The target is a serine aminopeptidase S33 domain-containing protein from Blautia.

Target sequence: MNIAKIHVWKVPVLLYGDLADRVLIYIHGQGGRKEEAESFAEIATNYGWQVISVDLPEHGERKDKARFVPWEIIPELQKIMKSAKENWKVIGIYACSIGAYFSIQAFQNTKPDICLLVSPVLDMEDMISNMMLQAQVTEEQLKERQEIKTETGVVLSCKYLCWVREHPVKSICKETNILYGTQDEMIPYKIVKKFSEENNCRLNFVENGQPWLHTDREAVAMRKWEQTVLEESRSIIPNK

Starting nanobody, numbered sequentially along the chain: EVQLVESGGGLVQAGGSLRLSCVASGISLKYDPMAWYRQPPGNERDWVATIHWAGIKYADSVKGRFTVSRDNAKNTLYLQMNSLEPEDTATYYCWDHHRDIWGQGTLVTVSS

Co-folded model of the target and the binder:
Amino acid sequence: MNIAKIHVWKVPVLLYGDLADRVLIYIHGQGGRKEEAESFAEIATNYGWQVISVDLPEHGERKDKARFVPWEIIPELQKIMKSAKENWKVIGIYACSIGAYFSIQAFQNTKPDICLLVSPVLDMEDMISNMMLQAQVTEEQLKERQEIKTETGVVLSCKYLCWVREHPVKSICKETNILYGTQDEMIPYKIVKKFSEENNCRLNFVENGQPWLHTDREAVAMRKWEQTVLEESRSIIPNK
Amino acid sequence: EVQLVESGGGLVQAGGSLRLSCVASGISLKYDPMAWYRQPPGNERDWVATIHWAGIKYADSVKGRFTVSRDNAKNTLYLQMNSLEPEDTATYYCWDHHRDIWGQGTLVTVSS
Repeated sequence: MNIAKIHVWKVPVLLYGDLADRVLIYIHGQGGRKEEAESFAEIATNYGWQVISVDLPEHGERKDKARFVPWEIIPELQKIMKSAKENWKVIGIYACSIGAYFSIQAFQNTKPDICLLVSPVLDMEDMISNMMLQAQVTEEQLKERQEIKTETGVVLSCKYLCWVREHPVKSICKETNILYGTQDEMIPYKIVKKFSEENNCRLNFVENGQPWLHTDREAVAMRKWEQTVLEESRSIIPNK
Repeated sequence: EVQLVESGGGLVQAGGSLRLSCVASGISLKYDPMAWYRQPPGNERDWVATIHWAGIKYADSVKGRFTVSRDNAKNTLYLQMNSLEPEDTATYYCWDHHRDIWGQGTLVTVSS
């Protein structure tokens, strides 16, 4: 499989696979990087897709001052999508955890042809509220202090919480596929179920799957899911 | 070079306290899920605690006695160990989940 290192604007990108008419944009979660996409790209290229995988702000090879916040990430993702539309006819999204949250926010008006979401963060307000509860931080304290460091190293931000409340999450494409580990304690099943029902998503499970889906058994299940989704998408996204 | 280096181990009496550090060089720990493991003499490596952006989880055997924290400015993970018991005697390791790298370990010995 051919791998090229490029930049889209200031964003470091890995391009996987030989020239094709279709691309999947891979967006990693917190603590991730563009190199994560290699295992998925081996599958996707066998189904006629190229994969472009990006380093989000503060991750991978990023040396610039861009911050890991929605109001800086979303414009970058929108520039990446614009570049993708200039170079590929069919565009899909593969997004992990908080990367899925940013992708939904960035792409809800561009309507990618297919989405594969892994353990997606779909209710960022609930996520922030649970972090505040665990850190014993009240909303009043956060409003007064604006930013509060926690023992996990996360900085709770009033600006971030306000932004999230002002920007509701919507479905980003007609074909949305979700993979969820049934023992994922970071992302509540209720939220994933509700979003899937409201947006007619295809929800699949890794039985006893934990956050990050990282064990050998979980990886096998994830690869099988990816193959199934791409195989089934042939009838929806005609081969060119 | 990418390294994790534990320190702060030593000999302590039962009921005592000890603070372990894990300093990273060549990488940033800011967003990585991190864990503490321990290996008692002659035994397998046991999970102690995991810290990630959404929270902290502890093994039942250490809940209420051990506290994990992270200082991103110092690129350092901490394990505060209180009310130490002889069963806590082990080599303690830190682990970066996403990079699959381990520190060299630091020995903690709890005497009765």

Every structure and outcome here is a computed prediction, untested by experiment.

Problem: Binder Tyr31, in CDR1, rests against target Gln30, Glu58, His59 and Phe68 and hydrogen-bonds to Glu58. Binder Ile56, in CDR2, touches target Thr152. Is Y31A/I56K bad news for predicted binding?

Solution: No, it's neutral news, and the starting design remains the current lead. Ala31 touches target Gln30, Gly153 and Val154. Lys56 keeps Thr152, adding a salt bridge to Glu151 and a backbone hydrogen bond to Gln134. These gains may offset the lost tyrosine contacts.

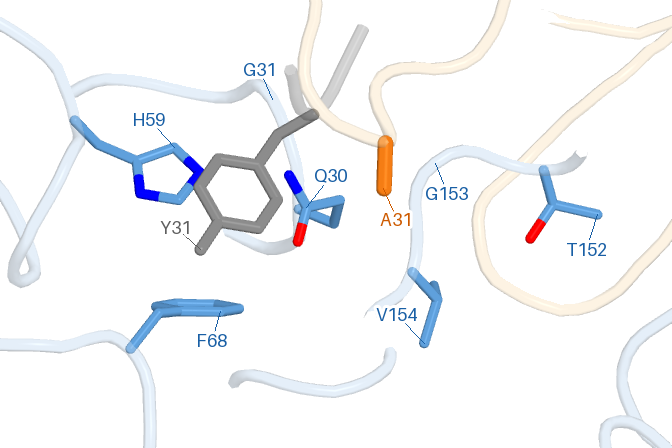
Y31A near target Gln30, His59 and Phe68, with the old side chain gray, the new one orange and target residues blue. Only one of the repeated predictions is pictured each time, with dashes for its possible hydrogen bonds; the text follows the consensus of the predictions, so the two can differ.

Problem: Binder Gly55, in CDR2, only grazes target Gln134 and Thr152. Pick the word for the G55A variant's predicted binding: stronger or weaker?

Solution: Stronger, and G55A becomes the current lead. Ala55 meets target Met186, while binder Trp53 gains target Met124 and Val154, and binder Ala54 gains Met131. The added methyl probably helps settle the loop against this methionine-rich surface.

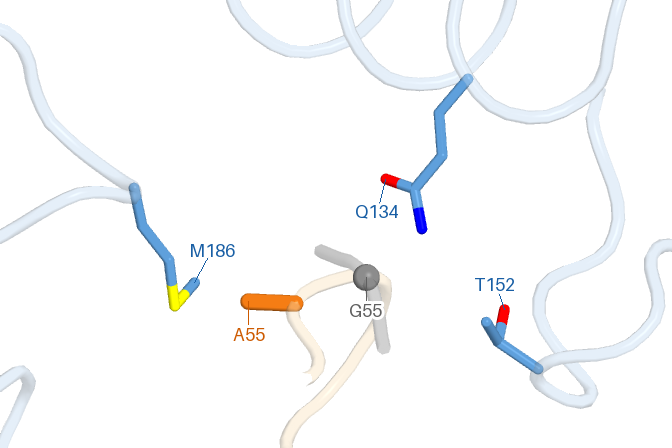
G55A with target Gln134, Thr152 and Met186.

Problem: Binder Tyr31 sits against target Gln30, Glu58, His59 and Phe68, and its CDR1 neighbor Pro33 just brushes target Trp212. Does Y31L/P33Y strengthen the modelled hold on the target?

Solution: No, predicted binding weakens, and the swaps are dropped. Tyr33 lies against target Trp212 and hydrogen-bonds to His214, but Leu31 trades Glu58, His59 and Phe68 for Gly153 and Val154. That trade may outweigh the gain, though this step cannot separate the swaps.

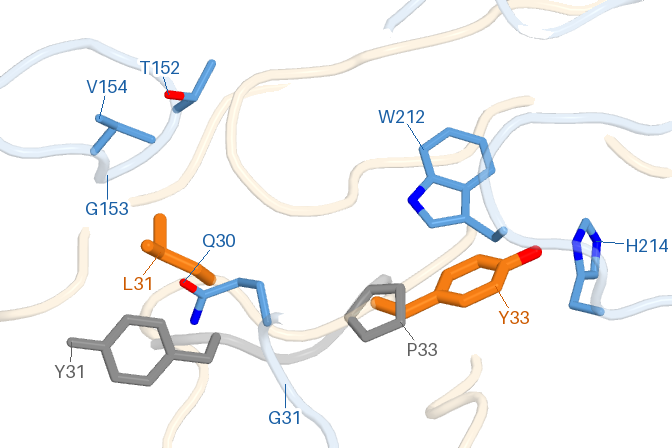
Y31L/P33Y with target Gln30, Val154, Trp212 and His214.

Problem: Binder Tyr31 hydrogen-bonds to target Glu58, and binder Ile56 leans on target Thr152. Does Y31K/I56L spell trouble for predicted binding?

Solution: Yes, it suffers badly, and the current lead stands. No reliable bound arrangement emerges, so contacts cannot explain the loss. Lysine may be a poor substitute for the ring despite nearby Glu58, but either swap could be responsible.

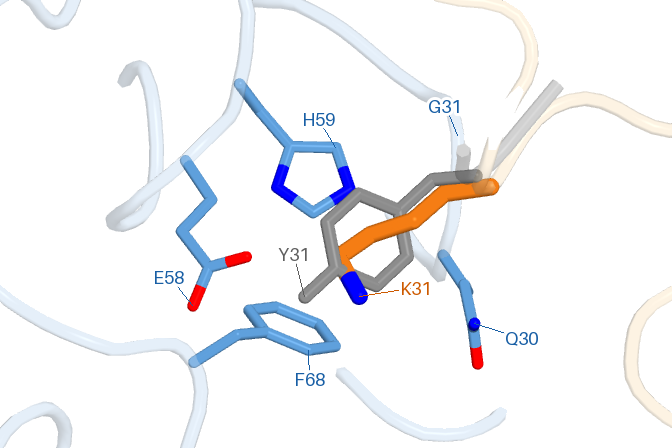
Y31K with target Gln30, Glu58, His59 and Phe68.

Problem: Binder Ile51, in CDR2, also contacts target Thr152. Is the I51D variant expected to bind more strongly or more weakly?

Solution: Far more weakly, so it is discarded. The model cannot place this binder with confidence. Putting a charge where a hydrophobic side chain sat plausibly disrupts the contact or the loop's own packing.

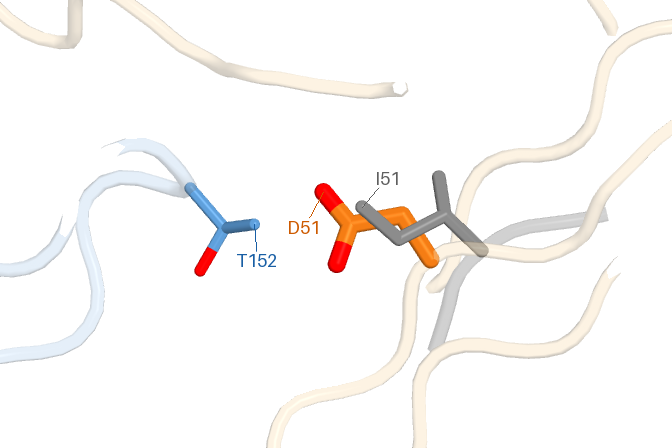
I51D beside target Thr152.

Problem: Binder Tyr31 offers its ring to target Gln30, His59 and Phe68 and a hydrogen bond to Glu58. Does Y31D tighten the predicted grip?

Solution: No, the predicted grip loosens, and tyrosine stays. Asp31 hydrogen-bonds to target Gln30 but loses the other partners, and binder Ala54 loses its backbone hydrogen bond to target Gln134. A short acid probably cannot replace the ring and may be repelled by Glu58.

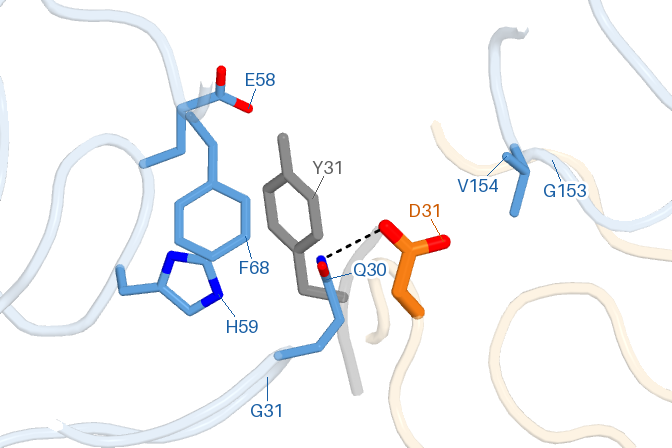
Y31D with target Gln30, Glu58, His59 and Phe68.

Problem: Binder Trp53, in CDR2, hydrogen-bonds to target Gln30 and nestles among Ile98, Met124, Met127, Met131, Val154 and Met186. Is W53Q bad news for modelled binding?

Solution: Yes, predicted binding suffers, and tryptophan stays. Gln53 touches only target Gln30, and binder Ala54 loses its bond to Gln134. The smaller, polar side chain likely leaves a hydrophobic pocket unfilled.

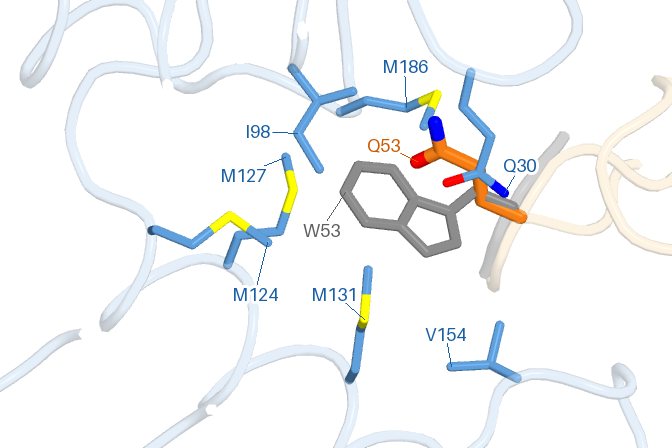
W53Q with target Gln30, Ile98, Met124, Met127, Met131 and Met186.

Problem: Binder Lys57, in CDR2, hydrogen-bonds to target Gln210. Binder Arg99, in CDR3, lies near the similarly charged target Arg33. Which word fits predicted binding for K57T/R99Q: stronger or weaker?

Solution: Weaker, so neither swap is kept. Thr57 finds no lasting partner, and Gln99 hardly reaches target Arg33. Losing the lysine's reach may cost more than easing the repulsion gains, though neither swap is tried alone.

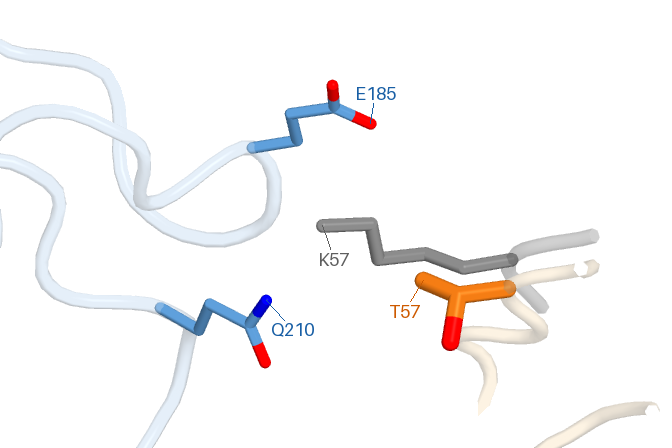
K57T with target Glu185 and Gln210.

Problem: Binder Ile51 rests on target Thr152. Does I51L strengthen the computed hold?

Solution: No, predicted binding stays roughly where it was, and the current lead is unchanged. Leu51 makes the same contact. Together with the aspartate result, this suggests that hydrophobic character matters more here than exact branching.

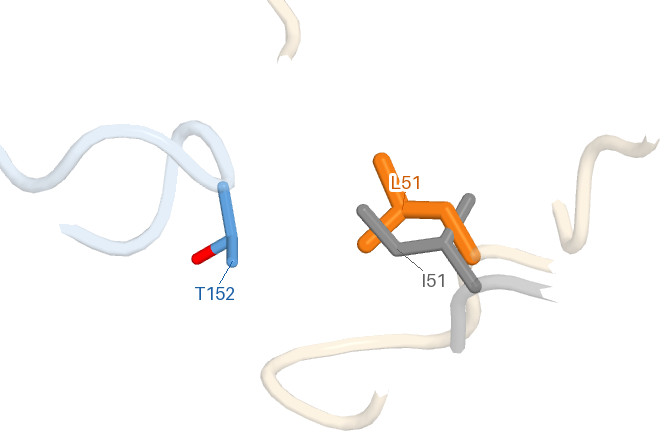
I51L beside target Thr152.

Problem: Binder Pro33 skims target Trp212. Binder Ala54, in CDR2, touches target Met131 and has a backbone hydrogen bond to Gln134. Is P33Y/A54L a setback for predicted binding?

Solution: Yes, a large one, and the pair is dropped. With no dependable model of the complex, the cause is unclear. Tyr33 has now appeared in two weaker variants, but never as the only swap.

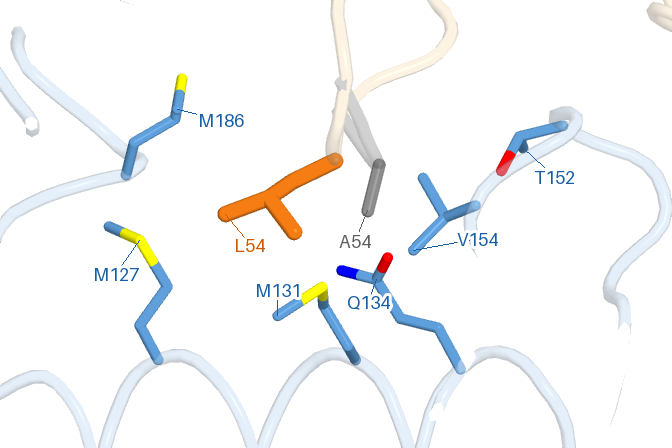
A54L with target Met127, Met131, Gln134 and Met186.

Problem: Binder Ala54 contacts target Met131 and Gln134. Choose the word for the A54H variant's modelled binding: stronger or weaker?

Solution: Stronger, and A54H joins the current lead. His54 keeps the Met131 contact and the backbone bond to Gln134, while binder Trp53 loses target Val154. These contacts don't explain the gain, though the position evidently has room for a ring.

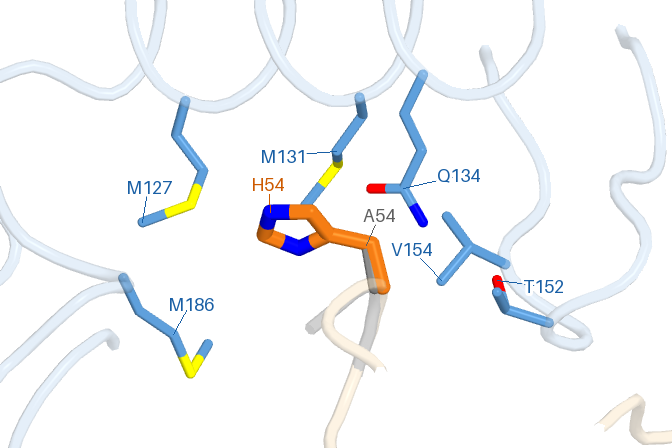
A54H with target Met127, Met131, Gln134 and Met186.

Problem: Binder Tyr31 still lies against target Gln30, Glu58, His59 and Phe68. Does Y31G strengthen the predicted attachment?

Solution: No, predicted binding weakens, and the swap is dropped. Gly31 scarcely meets target Gln30 and Gly31, and binder Trp53 regains Val154 but loses its hydrogen bond to Gln30. Removing the ring likely empties this patch, a loss that Lys56 may have masked in the first step.

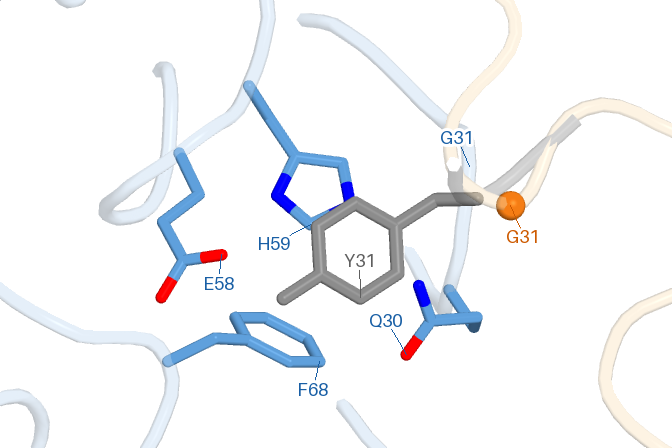
Y31G with target Gln30, Glu58, His59 and Phe68.

Problem: Binder Ile51 touches target Thr152, and binder His98, in CDR3, sits against target Gly31. Is I51L/H98N bad news for computed binding?

Solution: No, good news: predicted binding rises, and both swaps enter the current lead. Leu51 keeps Thr152, Asn98 hydrogen-bonds to the backbone of target Gly31, and binder framework residue Arg70 bonds to the backbone of Thr152. Since I51L alone was neutral on an earlier lead, Asn98 is the likelier contributor, its compact amide suiting an exposed backbone.

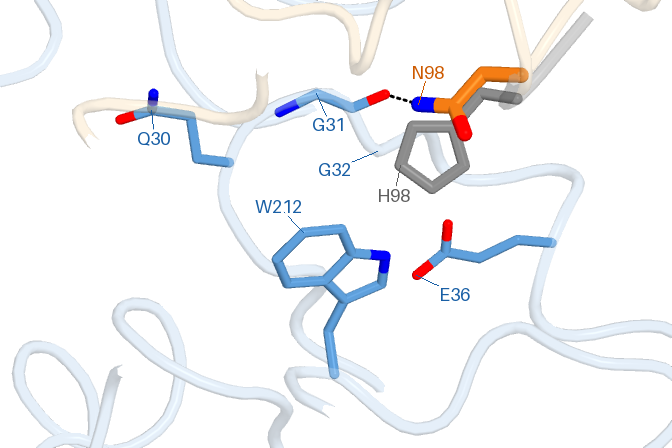
H98N with target Gln30, Gly31, Gly32 and Trp212.

Problem: Binder Asp32, in CDR1, makes only glancing contact with target Gly31, as binder Ala55 now does with target Met186. Should D32E/A55W make predicted binding stronger or weaker?

Solution: Stronger, and both swaps are kept. Glu32 remains marginal, while Trp55 hydrogen-bonds to target Glu185 and spreads across Met186, Pro211, Trp212 and His214. Binder His97 also gains a hydrogen bond to the backbone of target His214. The broad indole ring plausibly fills unused space, although the swaps are not tried separately.

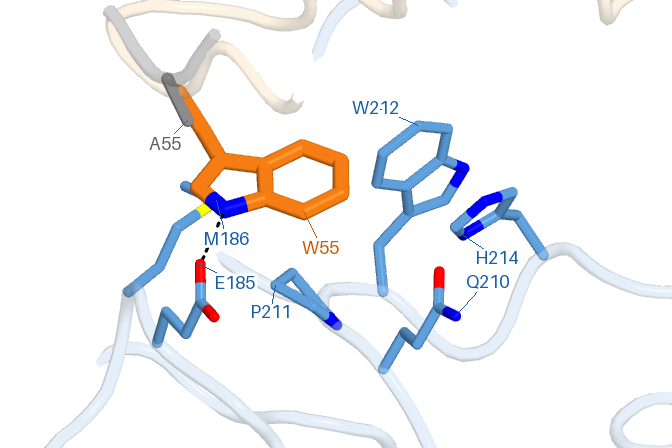
A55W with target Glu185, Met186, Pro211, Trp212 and His214.

The best design carries D32E/I51L/A54H/G55W/H98N. It is predicted to bind far better than the start, with a confidently modelled interface.

Final sequence: EVQLVESGGGLVQAGGSLRLSCVASGISLKYEPMAWYRQPPGNERDWVATLHWHWIKYADSVKGRFTVSRDNAKNTLYLQMNSLEPEDTATYYCWDHNRDIWGQGTLVTVSS

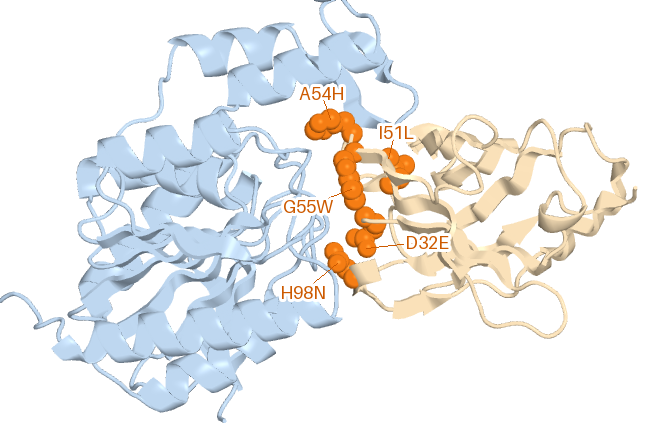
The whole final complex, with the target pale blue, the binder pale orange and side chains that differ from the start as orange spheres.

The predictions favor a binder whose CDR2 brings rings to the target's methionine-rich surface. Trp53 fills the pocket around target Ile98, Met124, Met127 and Met131, His54 lies beside Met131, and Trp55 covers the patch from Met186 to Trp212 and His214. Binder position 51 suits isoleucine or leucine against target Thr152. In CDR1, the models favor Tyr31 against target Gln30, His59 and Phe68, with binder Lys30 pairing with target Glu58. Hydrogen bonds to the target's backbone complete the interface: Asn98 to Gly31, His97 to His214, and framework Arg70 and Asn72 to the Glu151 to Gly153 stretch.

The predictions argue against an acid at binder position 51, a smaller polar residue at 53, and aspartate or glycine at 31. Leucine or lysine at 31, Tyr33, Leu54, Leu56, Thr57 and Gln99 fare poorly only in paired swaps, so they call for caution without being individually ruled out.